The target was a type II toxin-antitoxin system YafQ family toxin from Pseudomonas.

Target sequence: MAKKPPKQAQNESPDPKRAALPRRVDYTAEFGKSWERHNRAGRSDMKAMREVMTMIWMGQPLPPSYRDHELRGEWEGTRECHVGGDFLLIYQATEREVVFVDLGTHSELFR

Starting minibinder sequence: MKMTEEEARKEMEKILKKMKNKNAKELKEYLNELAELLKKNFDEETARRLQKEFFEGFLEIKDD

The predicted pose of the binder on its target:
Amino acid sequence: MAKKPPKQAQNESPDPKRAALPRRVDYTAEFGKSWERHNRAGRSDMKAMREVMTMIWMGQPLPPSYRDHELRGEWEGTRECHVGGDFLLIYQATEREVVFVDLGTHSELFR
Amino acid sequence: MKMTEEEARKEMEKILKKMKNKNAKELKEYLNELAELLKKNFDEETARRLQKEFFEGFLEIKDD
């Protein structure tokens, strides 16, 4: 029963994502609608959102203050990070592509 | 056929000037344009370095 568990644990390099760089970017219809809503309202920091999206696109690990983490349940396969205050970004990232899934406040996204 | 790093930086500066206040569609288009430019012209190590230079310039953009 040879089951070879990898070594794990002693990784000398942070393992962001060594995707085929640079990756493609896409976004969902929901993301586009939420973007326009927040952009028109003028109270959300869209510059910070563009900055975080660019960090994700290039595979740079997000600083801890963004609290980047996986989501579960009906959001399985996505990640969430905090762009600032109650302003969140939900996205998927693979080795080939980054897809921005939605953005908004907690109540908008998770009711 | 392949552009130099200096030419790539000039193209990246043009993209940066367009990034202010851009909507999601424009951001997607510009990042994908940059991705293709870097992949066509440079190896992975160089492309990552130029990508980082782009991001650093992006952080310095001021919104109106």

Every structure and every effect on binding described here came from a prediction model, and none was measured in a laboratory.

The first variant made the binder substitutions A24R and F55W. A24, in helix 2, had rested against the target's Y27, F31 and W35, and F55, in helix 3, against its T54, M55 and M58. The pair ranked far worse than the starting design, which remained the baseline. No reliable pose emerged, perhaps because one or both larger side chains lacked room.

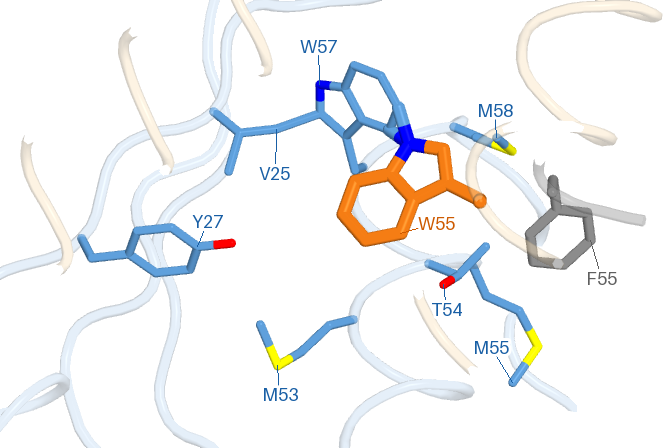
F55W near target T54, M55 and M58, with the old side chain gray, the new one orange and target residues blue. In every panel, a dashed line is a polar contact in that particular model; the text follows the consensus of the predictions, so the two can differ.

Next came K28F with R48F. Binder K28 had lain along the target's V25, D26 and Y27, forming a salt bridge with D26, while R48 sat near the like-charged target R18. The modelled interaction got weaker. F28 additionally reached target F31 and F100, and F48 met M58, but the salt bridge was gone and binder L27 left R50 and M53. The added hydrophobic contact apparently did not repay those losses.

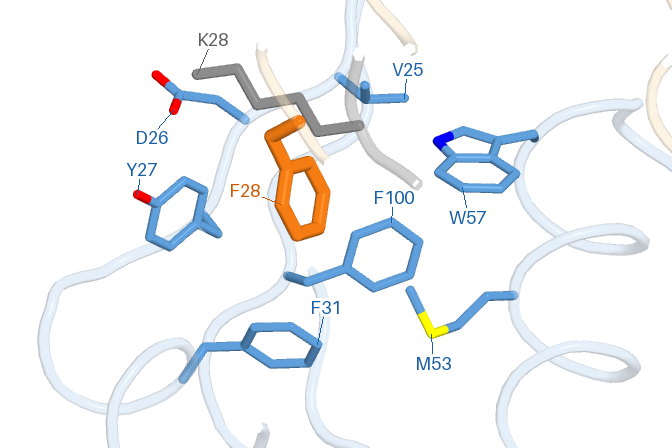
K28F beside target V25, D26, Y27, F31 and F100.

K25M and A35L changed helix 2, where K25 had grazed the target's Y27 and A35 had sat against its P22. Predicted affinity decreased sharply. M25 lay against target Y27 and G32, and L35 still met P22, but binder A24, L27 and N32 each lost packing. The added bulk may have nudged the helix out of place.

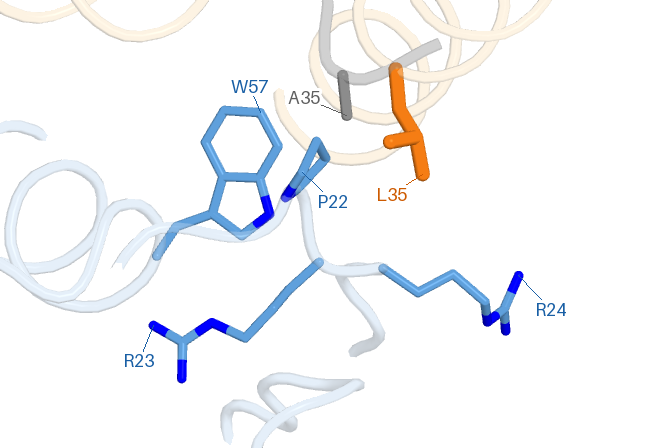
A35L among target P22, R23, R24 and W57.

Another variant combined L27F, at a leucine touching the target's R50 and M53, with A35S, at the alanine beside its P22. It was predicted to bind better and became the baseline. F27 kept the leucine's partners, while S35 stayed on P22 and added hydrogen bonds to target W57 and the R23 backbone. A small hydroxyl plausibly suited that spot, although the ring could have contributed too.

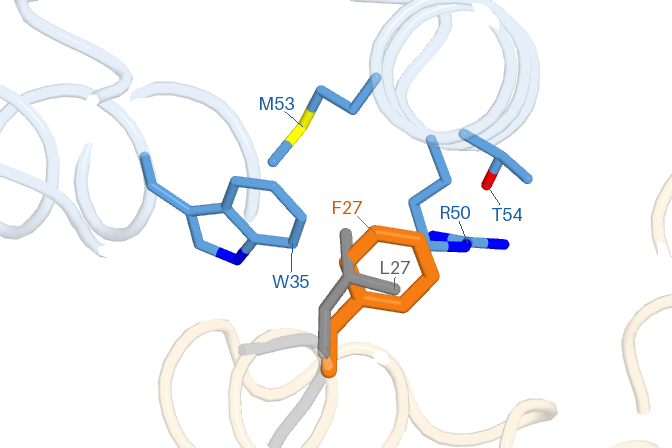
L27F near target W35, R50, M53 and T54.

F27Y then altered the ring lying on the target's R50 and M53, and N32K replaced an asparagine hydrogen-bonded to its V25 backbone. Together they were predicted to impair binding severely. The model could not place the binder with confidence. An unsatisfied tyrosine hydroxyl or the loss of the asparagine's bond could have been responsible.

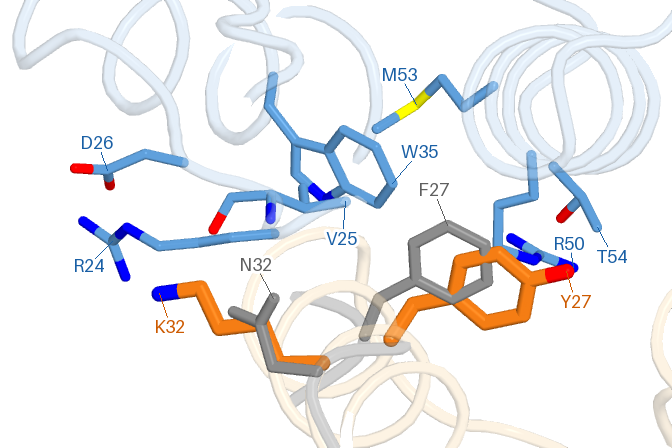
F27Y and N32K overlaid on the earlier pose, near target V25, R50 and M53.

M19G changed a binder loop residue that only brushed the target's R50, and A47V a helix 3 residue against its P22. This variant ranked worse. V47 extended to target L21, but binder Q51, F55 and F58 lost contact with W57, T54 and R50, respectively. Glycine may have loosened the loop, or valine shifted the helix.

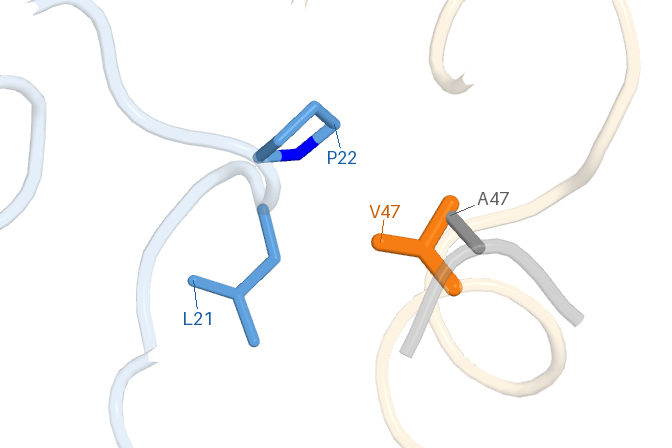
A47V beside target L21 and P22.

K25R came with L34F. Binder K25 had little contact with the target's Y27, whereas L34 leaned on its W57. The modelled interaction became much weaker, and no dependable pose was found. Since arginine preserved the charge, crowding by the rigid phenylalanine was a reasonable suspect, though an unproven one.

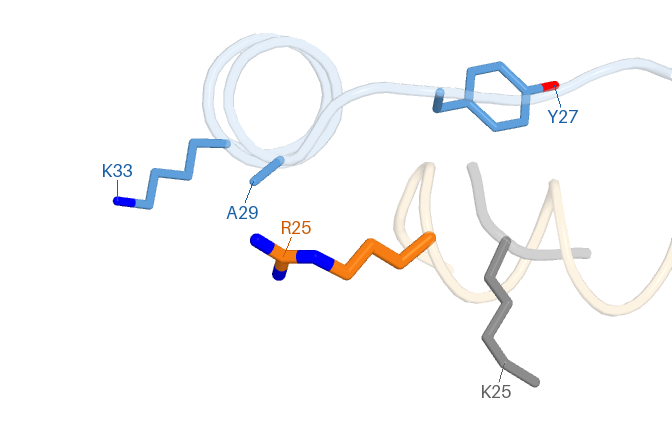
K25R near target Y27, A29 and K33.

F55R replaced the binder ring covering the target's E51, T54, M55 and M58, while L59V shortened a loop residue on E51. Predicted affinity decreased. R55 retained those partners except E51, which V59 still touched. A charged side chain was probably a poorer cover for the methionine-rich patch.

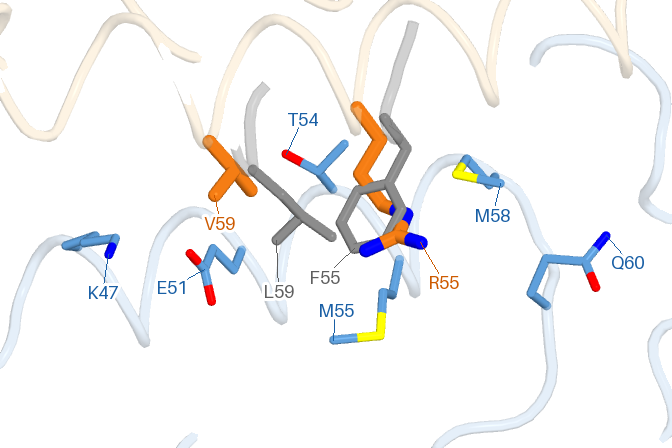
F55R and L59V near target E51, T54, M55 and M58.

M3L, at a binder position with no consistent target contact, was paired with F27Y, again at the ring against the target's R50 and M53. The variant was predicted to bind far worse, and its placement was uncertain. With M3 away from the interface, this repeated result pointed toward the tyrosine hydroxyl, although an effect of M3L on the fold remained possible.

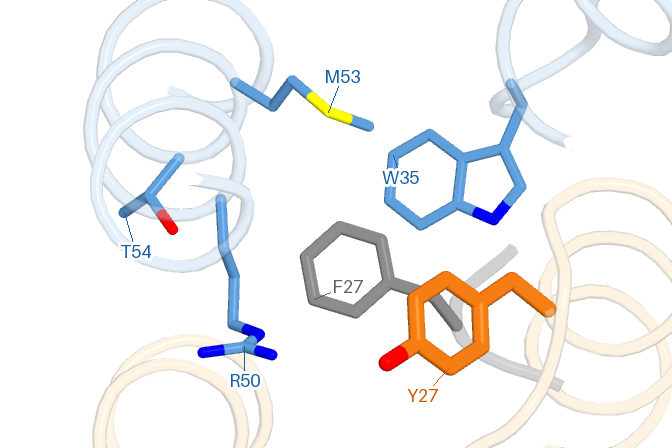
F27Y among target W35, R50, M53 and T54.

F27Q and N32V revisited the binder's ring on target R50 and M53 and its asparagine bonded to the V25 backbone. They ranked far below the baseline, without a trustworthy pose. Glutamine put a polar group where a hydrophobic one had been, and valine could not form a side-chain hydrogen bond, so either might have been costly.

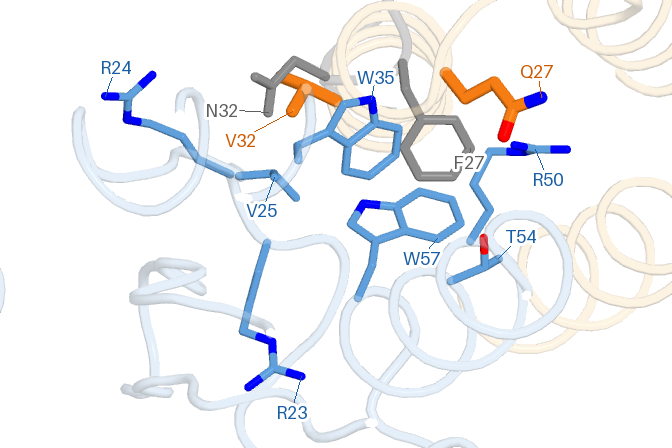
F27Q and N32V overlaid on the earlier pose, near target V25, W35 and R50.

L31F enlarged a binder leucine lying on the target's V25 and W57, and S35A removed the hydroxyl bonded to its W57 and R23 backbone. Predicted affinity fell steeply. F31 traded V25 for T54, and A35 kept only P22. The missing hydrogen bonds offered a likely explanation, alongside the altered packing.

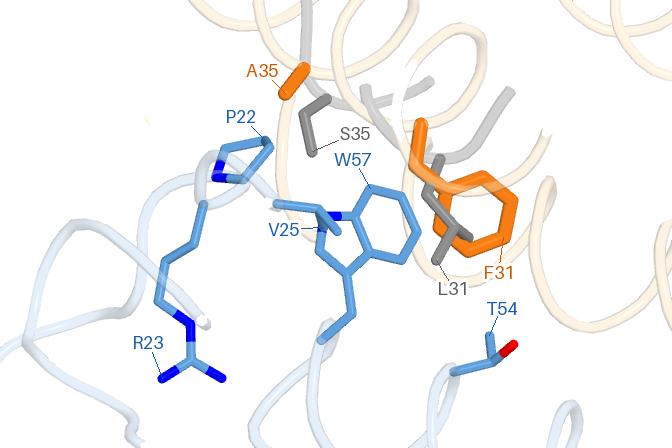
L31F and S35A near target P22, R23, V25, T54 and W57.

A24Y and D63Y followed. Binder A24 had nestled against the target's Y27 and W35, and D63 had formed a salt bridge with its R50. The modelled interaction weakened greatly, leaving no credible pose. As with arginine earlier, a large residue at position 24 may not have fitted between the target's rings.

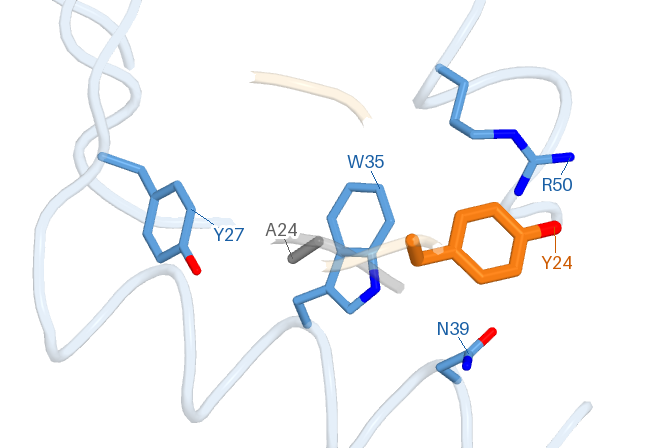
A24Y overlaid on the earlier pose, near target Y27, W35, N39 and R50.

K39R and Q51H changed a binder lysine on the target's P22 and a glutamine against its P22, W57 and M58. These substitutions were predicted to impair binding strongly. Both kept their packing and gained hydrogen bonds to the target backbone, R39 at P22 and H51 at A20. However, R39 approached target R96, and binder R48 neared R18, so repulsion may have outweighed the gains.

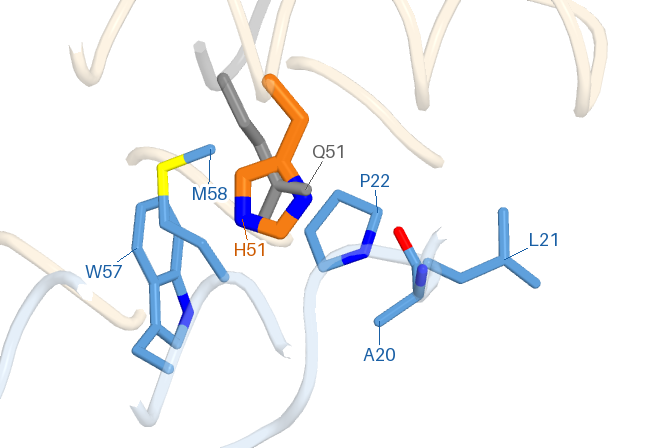
Q51H among target A20, L21, P22, W57 and M58.

K25V and R48Q replaced binder residues that merely skimmed the target, at Y27 and at A19 and L21, respectively. The variant ranked much worse, with no convincing pose. Such light contacts did not explain the result, though valine's low helix propensity might have mattered.

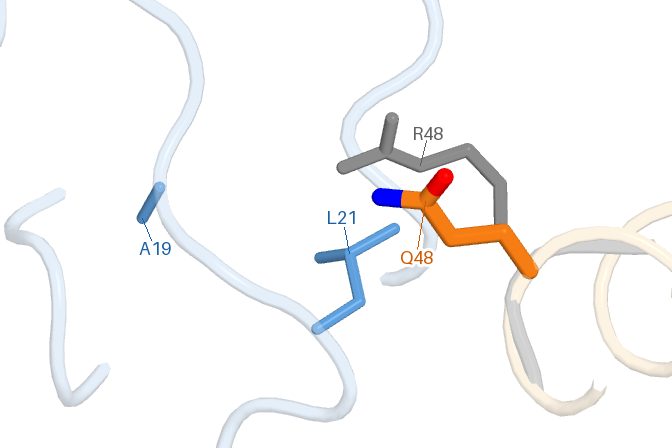
R48Q overlaid on the earlier pose, near target A19 and L21.

K39E was tried with A47V, both at binder positions touching the target's P22. Predicted affinity increased, and both substitutions entered the baseline. E39 lay against target L21 and P22 and formed a salt bridge with R24, while V47 stayed on P22. Because A47V had also appeared in a lower-ranked variant, the charge reversal beside an arginine-rich stretch seemed the likelier source of the gain.

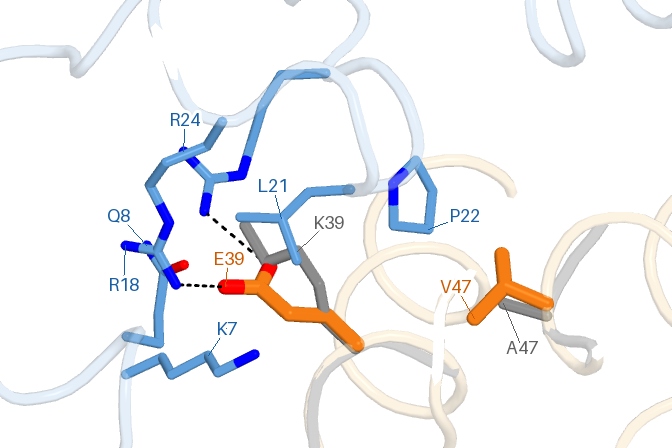
K39E and A47V near target L21, P22 and R24, with the old binder overlaid on the new pose.

F58R and D63G altered the binder's tail. F58 had rested on the target's K47, R50 and E51, and D63 had touched K47 and paired with R50. The modelled interaction got stronger, making this variant the baseline. R58 hardly reached E51 and G63 had no lasting contact, so the local changes did not explain the gain. Elsewhere, binder E44 and V47 met target L21 and F55 met W57, suggesting that helix 3 had settled differently.

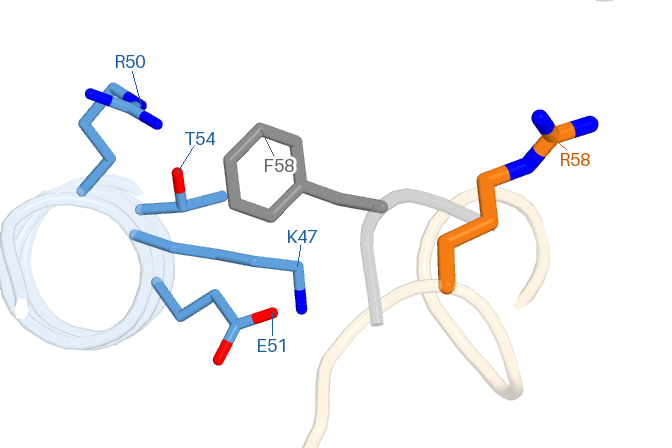
F58R near target K47, R50, E51 and T54.

L38K and R48W changed a binder leucine at the edge of the target's P22 and an arginine lying on its L21. The variant was predicted to bind much worse. K38 hydrogen-bonded to the target's L21 backbone and W48 met M58 and Q60, but the pose moved and the salt bridge from binder E39 to R24 broke. The new contacts probably came at the expense of the established fit.

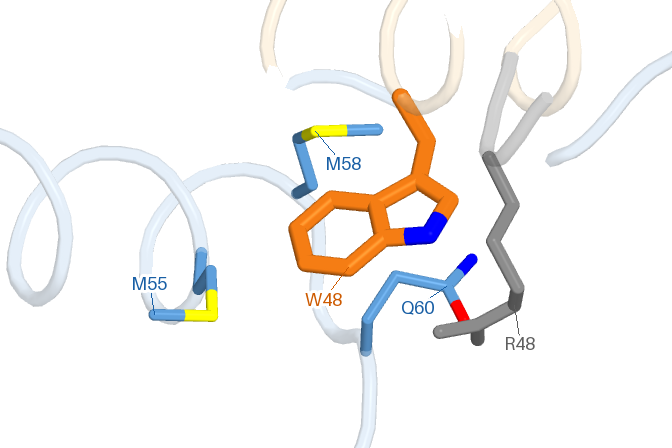
R48W near target M55, M58 and Q60, with the old binder overlaid on the new pose.

The best design overall therefore carried L27F, A35S, K39E, A47V, F58R and D63G. It ranked far better than the start and had a confidently predicted interface.

Final sequence: MKMTEEEARKEMEKILKKMKNKNAKEFKEYLNELSELLEKNFDEETVRRLQKEFFEGRLEIKGD

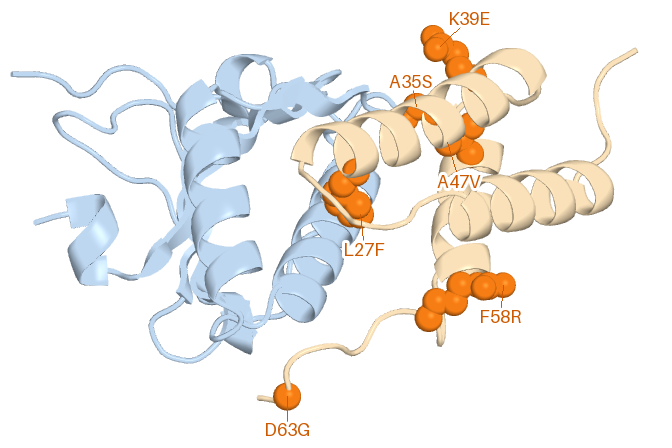
The whole final complex, with the target pale blue, the binder pale orange and side chains differing from the start as orange spheres.

Because substitutions came in pairs, the preferences at single positions remained inferences. Along helix 2, the predictions favored a small A24 against target Y27 and W35, a nonpolar F27 against W35, R50 and M53, and leucines at 31 and 34 on W57. Around that core they favored well-matched polar groups: K28 paired with target D26, N32 bonded to the V25 backbone, S35 bonded to W57 and the R23 backbone, and E39 paired with R24.

On helix 3, they favored V47 on target L21 and P22, Q51 against W57 and M58, and F55 over T54, W57 and M58. The tail could give up its original contacts, with E60 instead pairing with target K47 and K62 bonding to S65, Y66 and H82.

The predictions argued against extra bulk at binder positions 24, 31, 34 and 35, polar side chains at 27 and 55, and positive charge at 39. Every variant replacing K25 or R48 also ranked worse, despite their modest contacts. New contacts alone were no guarantee of better predicted binding, especially when existing packing or polar bonds were lost.